Mutations in an antibody Fv against a lobster putative arginine methyltransferase

The target is putative arginine N-methyltransferase 9-like 2 from Homarus americanus, possibly a single domain of it: MSGRPTAQGAINGKTKASLVTGSQVAQRHLQEFEWCQQRGDIGRSFSHLSLALCILPHLKTQYYTTYLEVFEDWIAKVEENNGFQESMTIFEVALNHYPDSPDLHHLLAKTLSR

The starting antibody Fv is: VH: QVQLQESGPGLVKPSETLSLTCTVSGFPISGYFHHWVRQAPGKGLEWLGVIDSDGETNYNTPFTSRLTISVDTSKNQFSLKLSSVTAADTAVYYCARVGSAYLGHWGQGTLVTVSS VL: EIVLTQSPDFQSVTPKEKVTITCRASQSVSDYLHWYQQKPDQSPKLLIKHASSLQSGIPSRFSGSGSGTDFTLTINSLEAEDAATYYCQQSKDLPYTFGQGTKLEIK

The site is mostly helical. One stretch of the target presents Phe33, Glu34, Trp35, Gln37 and Gln38, followed by a short loop at Gly40 and Asp41. Another presents Gln62, Tyr63 and Thr66, then the acidic Glu69, Glu72 and Asp73.

Antibody residues are labelled heavy or light, and numbering is sequential along each chain. Each variant is made from, and compared with, the best design so far, called the template. All structures and effects on binding come from computation, not from experiment.

Variant 1. With heavy Phe33→Arg, Ser53→His and Ser100→Tyr, predicted binding is far weaker. In the template, heavy Phe33 rests against target Glu34, Trp35 and Gln38, heavy Ser53 hydrogen-bonds to target Glu34, and heavy Ser100 bonds to target Gln37 and Asp73. All three heavy loops change at once and the complex cannot be modelled reliably, so no single mutation can be blamed.

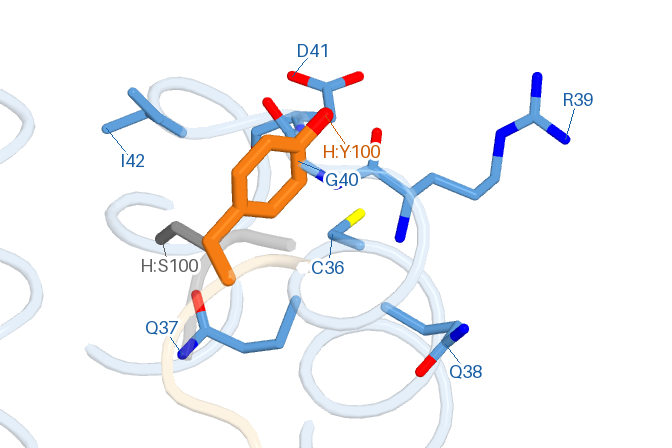
Heavy Ser100→Tyr overlaid on the template's pose near target Gln37 and Ile42, with the old side chain gray, the new one orange and target residues blue. Only one of the repeated predictions is pictured each time, with dashes for its possible hydrogen bonds; the text follows the consensus of the predictions, so the two can differ.

Variant 2. Heavy Val98→Leu, in CDR-H3, is predicted to diminish binding sharply. The valine lies against target Gln38, whereas leucine yields no dependable structure. Both are hydrophobic, so the likely difficulty is shape: leucine reaches farther and may not fit.

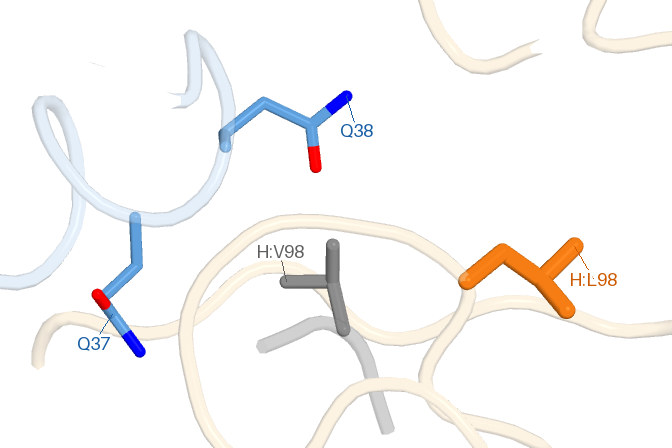
Heavy Val98→Leu overlaid on the template's pose, beside target Gln37 and Gln38.

Variant 3. Combining heavy Phe33→Asn and Ala101→Ser with light Ser56→Tyr gives a much poorer predicted binder. In the template, heavy Ala101 pairs its backbone with that of target Gln37, and light Ser56 only grazes target Glu72. Losing the ring that covers target Glu34, Trp35 and Gln38 is a plausible cost, but the new arrangement is uncertain.

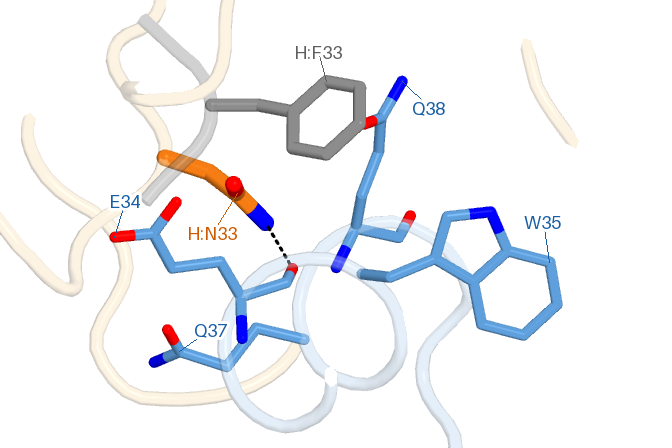
Heavy Phe33→Asn with target Glu34, Trp35, Gln37 and Gln38.

Variant 4. Heavy Ser53→Val, Gly99→Pro and His105→Ala are predicted to weaken binding greatly. They remove side chains that hydrogen-bond to target Glu34 and Glu69, and proline restricts the CDR-H3 backbone near target Gln37. Any of these could matter, and there is no trustworthy model to decide among them.

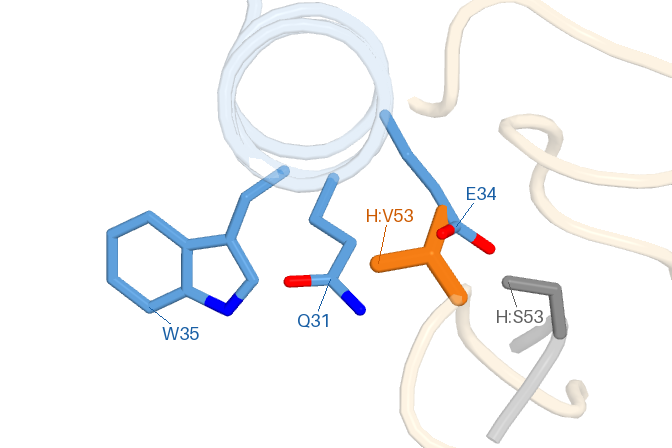
Heavy Ser53→Val overlaid on the template's pose, near target Gln31, Glu34 and Trp35.

Variant 5. An Fv with heavy Ser53→Gly and Ala101→Gly plus light Tyr32→Asp is expected to be a far weaker binder. Its placement is unresolved. The glycines may loosen loops that bond to target Glu34 and Gln37, while aspartate replaces a ring lying on target Gly40 with a negative charge at an already acidic site.

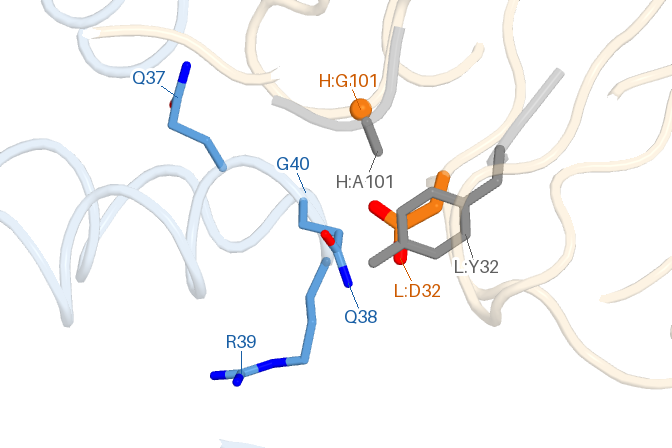
Heavy Ala101→Gly and light Tyr32→Asp with target Gln37 through Gly40.

Variant 6. After heavy Pro28→Thr and Ser100→Leu with light Tyr32→Asn, predicted binding is much weaker. The template sets heavy Pro28 against target Gln62 and light Tyr32 against target Gly40. Leucine cannot reproduce the serine's side-chain hydrogen bonds to target Gln37 and Asp73, but without a reliable structure the cause remains open.

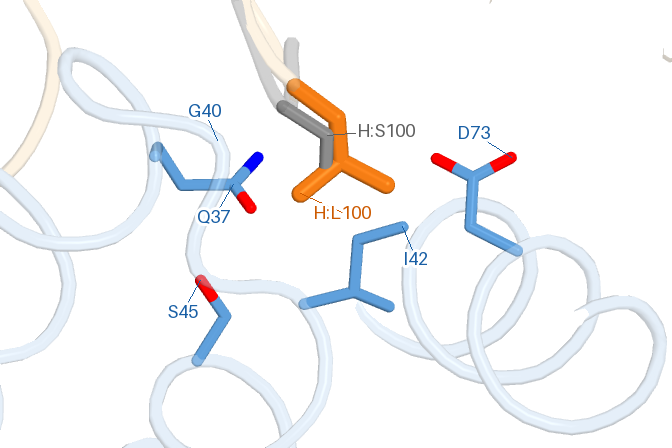
Heavy Ser100→Leu overlaid on the template's pose, among target Gln37, Ile42, Ser45 and Asp73.

Variant 7. Heavy His35→Asn and Ala101→Gln with light Lys49→Asn make a far poorer predicted binder. In the template, heavy His35 hydrogen-bonds to target Gln38, and light Lys49, a framework residue, forms a salt bridge with target Asp73. No convincing complex emerges. The asparagines may forfeit both interactions, and glutamine may crowd the backbone pairing with target Gln37.

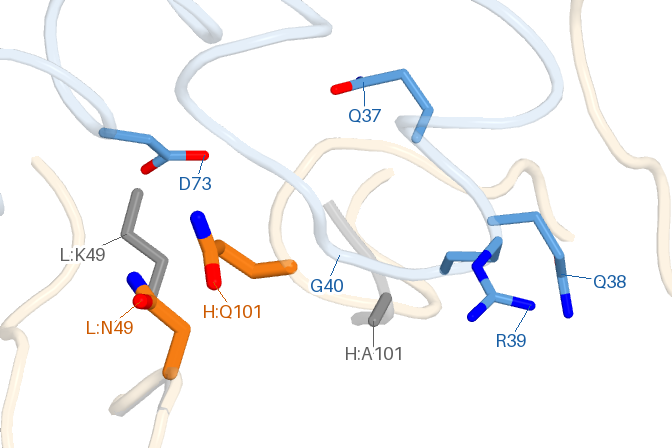
Heavy Ala101→Gln and light Lys49→Asn overlaid on the template's pose, with target Gln37 through Gly40 and Asp73.

Variant 8. Heavy Asp52→Asn, in CDR-H2, is predicted to strengthen binding. The aspartate holds a negative charge close to target Glu34. Asparagine is similar in size but neutral, and only brushes target Glu34 and Trp35. Relief of repulsion probably explains the gain, which comes even though heavy Ser100 loses hydrogen bonds to target Gln37 and Asp73. This variant replaces the starting design as the template.

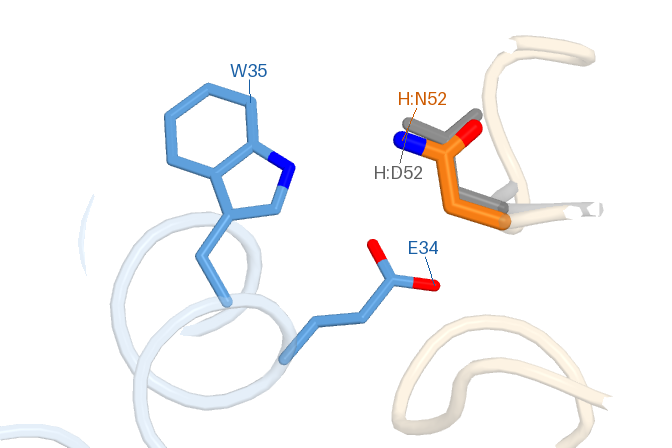
Heavy Asp52→Asn beside target Glu34 and Trp35.

Variant 9. Heavy Tyr32→Phe and Ser100→Asn with light Leu94→Asn yield a better predicted binder. Lacking the hydroxyl, heavy Phe32 gives up a hydrogen bond to target Thr66, but still lies against it and now meets the rings of target Phe33 and Tyr63. Heavy Asn100 keeps the serine's contact with target Ile42 and adds hydrogen bonds to target Gln37, Ser45 and Asp73. Light position 94 scarcely reaches target Gln38 either way. The mutations are not tested separately, and all three enter the template.

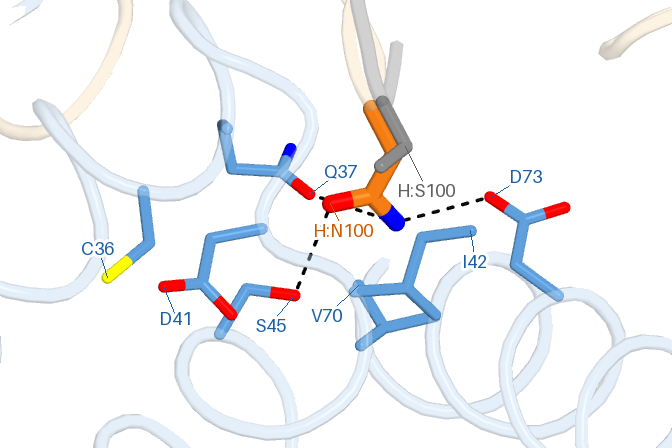
Heavy Ser100→Asn among target Gln37, Ile42, Ser45 and Asp73.

Variant 10. Heavy Phe33→Arg, this time alone, is predicted to weaken binding. Arginine still contacts target Glu34, Trp35 and Gln38, and even forms a salt bridge with the glutamate. However, heavy Phe32 loses its backbone hydrogen bond to target Glu34, and heavy Asn100 loses its bond to target Gln37. A flat ring seems to seat the loops better than a flexible, charged chain.

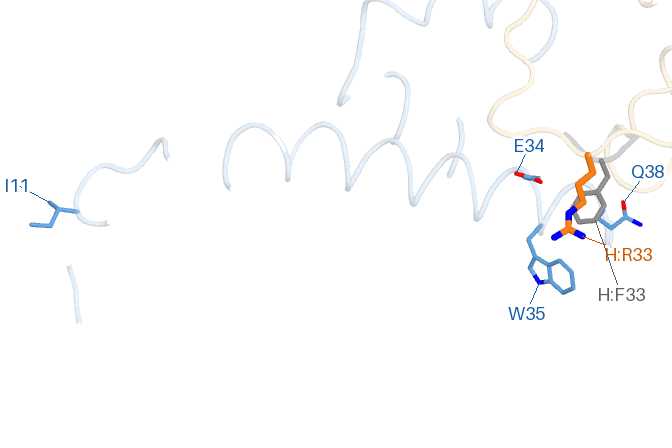
Heavy Phe33→Arg with target Glu34, Trp35 and Gln38.

Variant 11. With heavy Asn58→Tyr and Gly99→Arg plus light Tyr96→Arg, predicted binding is stronger. Where glycine hardly meets the target, heavy Arg99 lies along target Glu69 and forms salt bridges with target Glu72 and Asp73, matching positive charge to the acidic patch. Light Arg96 turns a glancing contact with target Gln38 into a hydrogen bond to its backbone. Heavy position 58 makes no lasting contact before or after. Elsewhere, heavy Asn52 settles against target Glu34, and heavy Asn100 trades its three hydrogen bonds for a backbone bond to target Gln37. The gain belongs to the set, which is carried forward whole.

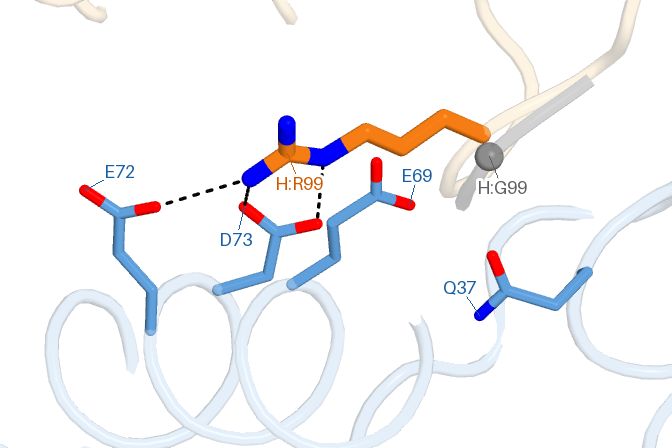
Heavy Gly99→Arg with target Gln37, Glu69, Glu72 and Asp73.

Variant 12. Heavy Gly31→Ala, in CDR-H1, is predicted to boost binding. Glycine only skims target Phe33 and Glu34, whereas alanine packs against that phenylalanine, and neighbouring heavy Phe32 gains contact with target Gln37. The added packing, perhaps with a stiffer loop, apparently outweighs three losses: the backbone hydrogen bonds from heavy Ser30 to target Tyr63 and from heavy Phe32 to target Glu34, and the packing of heavy Asn52 against that glutamate. The alanine joins the template.

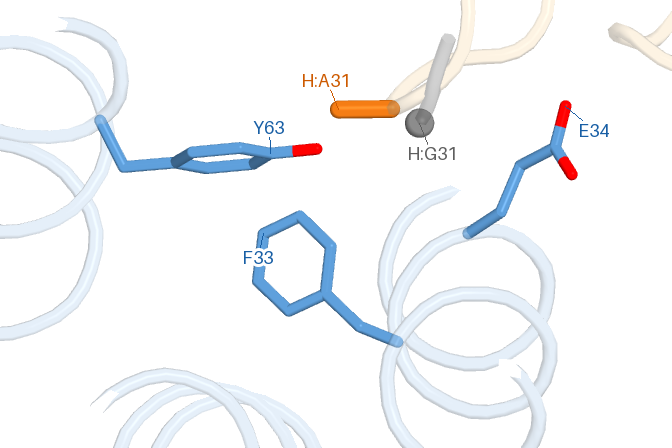
Heavy Gly31→Ala near target Phe33, Glu34 and Tyr63.

Variant 13. Heavy Pro28→Met leaves predicted binding about the same. Both side chains rest on target Gln62 and Tyr63, suggesting that this part of CDR-H1 accepts different nonpolar shapes without rewarding extra length. The template keeps proline.

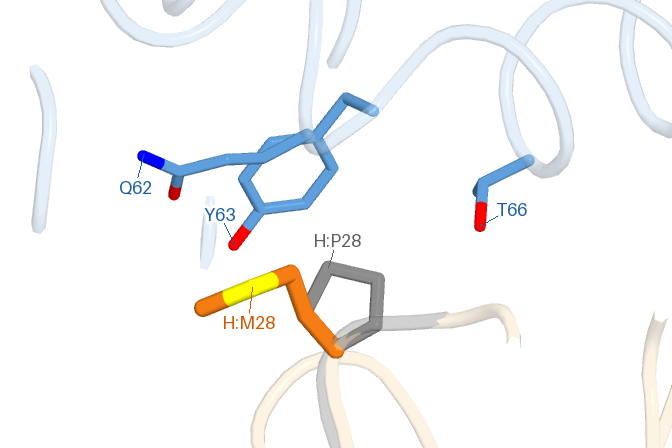
Heavy Pro28→Met beside target Gln62, Tyr63 and Thr66.

Variant 14. The Fv carrying heavy Pro28→Leu and Arg99→Phe with light Arg96→Thr is expected to be a weaker binder. Leucine preserves the contacts with target Gln62 and Tyr63. Heavy Phe99 spreads over target Gln37, Glu69, Val70 and Asp73 but cannot form salt bridges, and light Thr96 loses the bond to the backbone of target Gln38. Heavy Asn100 and Tyr102 gain hydrogen bonds, while heavy His35 and His105 lose theirs. The new contacts probably fail to repay the loss of the arginines, and the template stands.

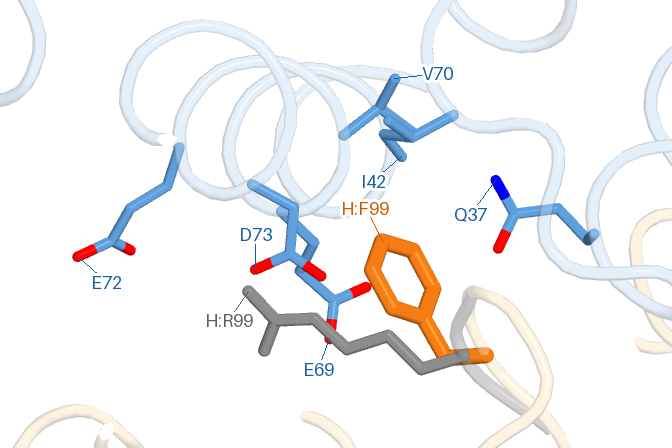
Heavy Arg99→Phe among target Gln37, Glu69, Val70, Glu72 and Asp73.

Variant 15. With heavy Phe33→Trp, predicted binding is essentially unchanged. The larger ring covers the same target residues, Glu34, Trp35 and Gln38, consistent with a position that suits an aromatic face but gains little from more bulk. Phenylalanine stays.

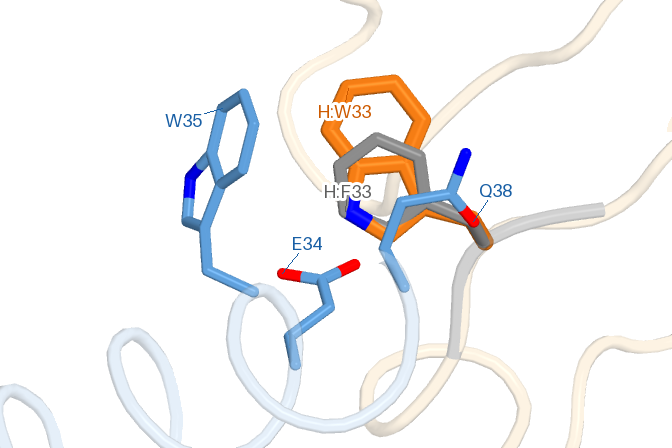
Heavy Phe33→Trp against target Glu34, Trp35 and Gln38.

Variant 16. Heavy Asn100→Thr gives a much poorer predicted binder. Asparagine sits against target Ile42 and makes a backbone hydrogen bond to target Gln37, while the threonine variant cannot be placed with confidence. Since serine is accommodated in earlier templates, threonine's branch next to the backbone may crowd or distort CDR-H3. The template retains asparagine.

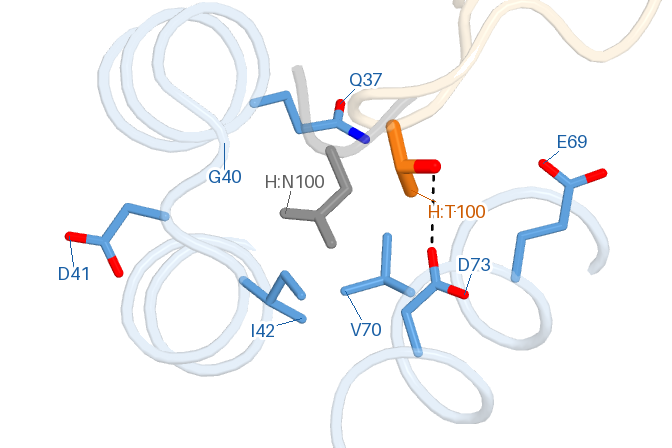
Heavy Asn100→Thr with target Gln37, Ile42 and Asp73.

Variant 17. Light Tyr32→Glu, in CDR-L1, makes little difference to predicted binding. Tyrosine hydrogen-bonds to the backbone of target Arg39, whereas glutamate only grazes target Arg39 and Gly40. The contacts do not explain why losing this bond costs so little. Tyrosine is kept.

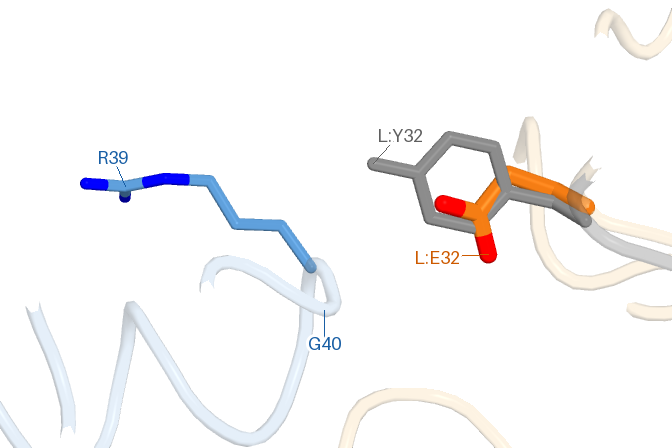
Light Tyr32→Glu beside target Arg39 and Gly40.

The best design overall is variant 12, expected to be a far stronger binder than the start. It carries heavy Gly31→Ala, Tyr32→Phe, Asp52→Asn, Asn58→Tyr, Gly99→Arg and Ser100→Asn, with light Leu94→Asn and Tyr96→Arg.

Its sequence is: VH: QVQLQESGPGLVKPSETLSLTCTVSGFPISAFFHHWVRQAPGKGLEWLGVINSDGETYYNTPFTSRLTISVDTSKNQFSLKLSSVTAADTAVYYCARVRNAYLGHWGQGTLVTVSS VL: EIVLTQSPDFQSVTPKEKVTITCRASQSVSDYLHWYQQKPDQSPKLLIKHASSLQSGIPSRFSGSGSGTDFTLTINSLEAEDAATYYCQQSKDNPRTFGQGTKLEIK

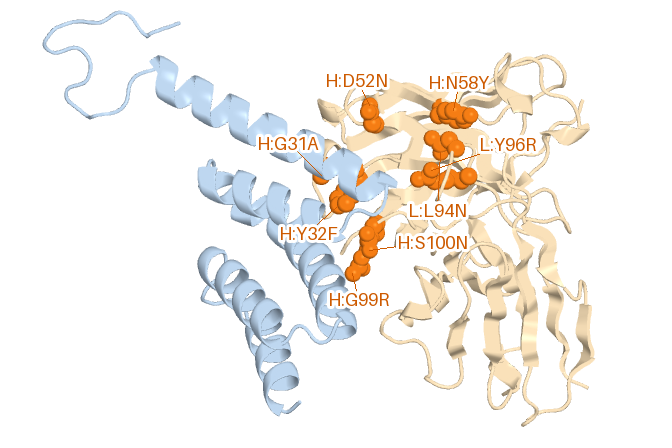
The whole final complex, with the target pale blue, the antibody pale orange and side chains that differ from the start as orange spheres.

Against this target, the predictions favor a nonpolar CDR-H1 face: alanine at heavy 31 and phenylalanine at heavy 32 against target Phe33, and an aromatic ring at heavy 33 over target Glu34, Trp35 and Gln38. Near target Glu34, they favor neutral, polar residues, as in heavy Asn52 and Ser53. Target Gln37 and Gln38 are held by compact heavy Val98, the backbones of heavy Asn100 and Ala101, and hydrogen bonds from heavy His35 and light Arg96.

The target's acidic patch of Glu69, Glu72 and Asp73 appears best met by positive charge from heavy Arg97, heavy Arg99 and light Lys49, supported by heavy His105. That preference rests on contacts and combined mutations, as do those for heavy Phe32 and light Arg96. Heavy 28 and light 32 allow some latitude. The predictions argue against a negative charge at heavy 52, arginine in place of the ring at heavy 33, and seemingly modest changes of shape in CDR-H3, namely leucine at heavy 98 and threonine at heavy 100.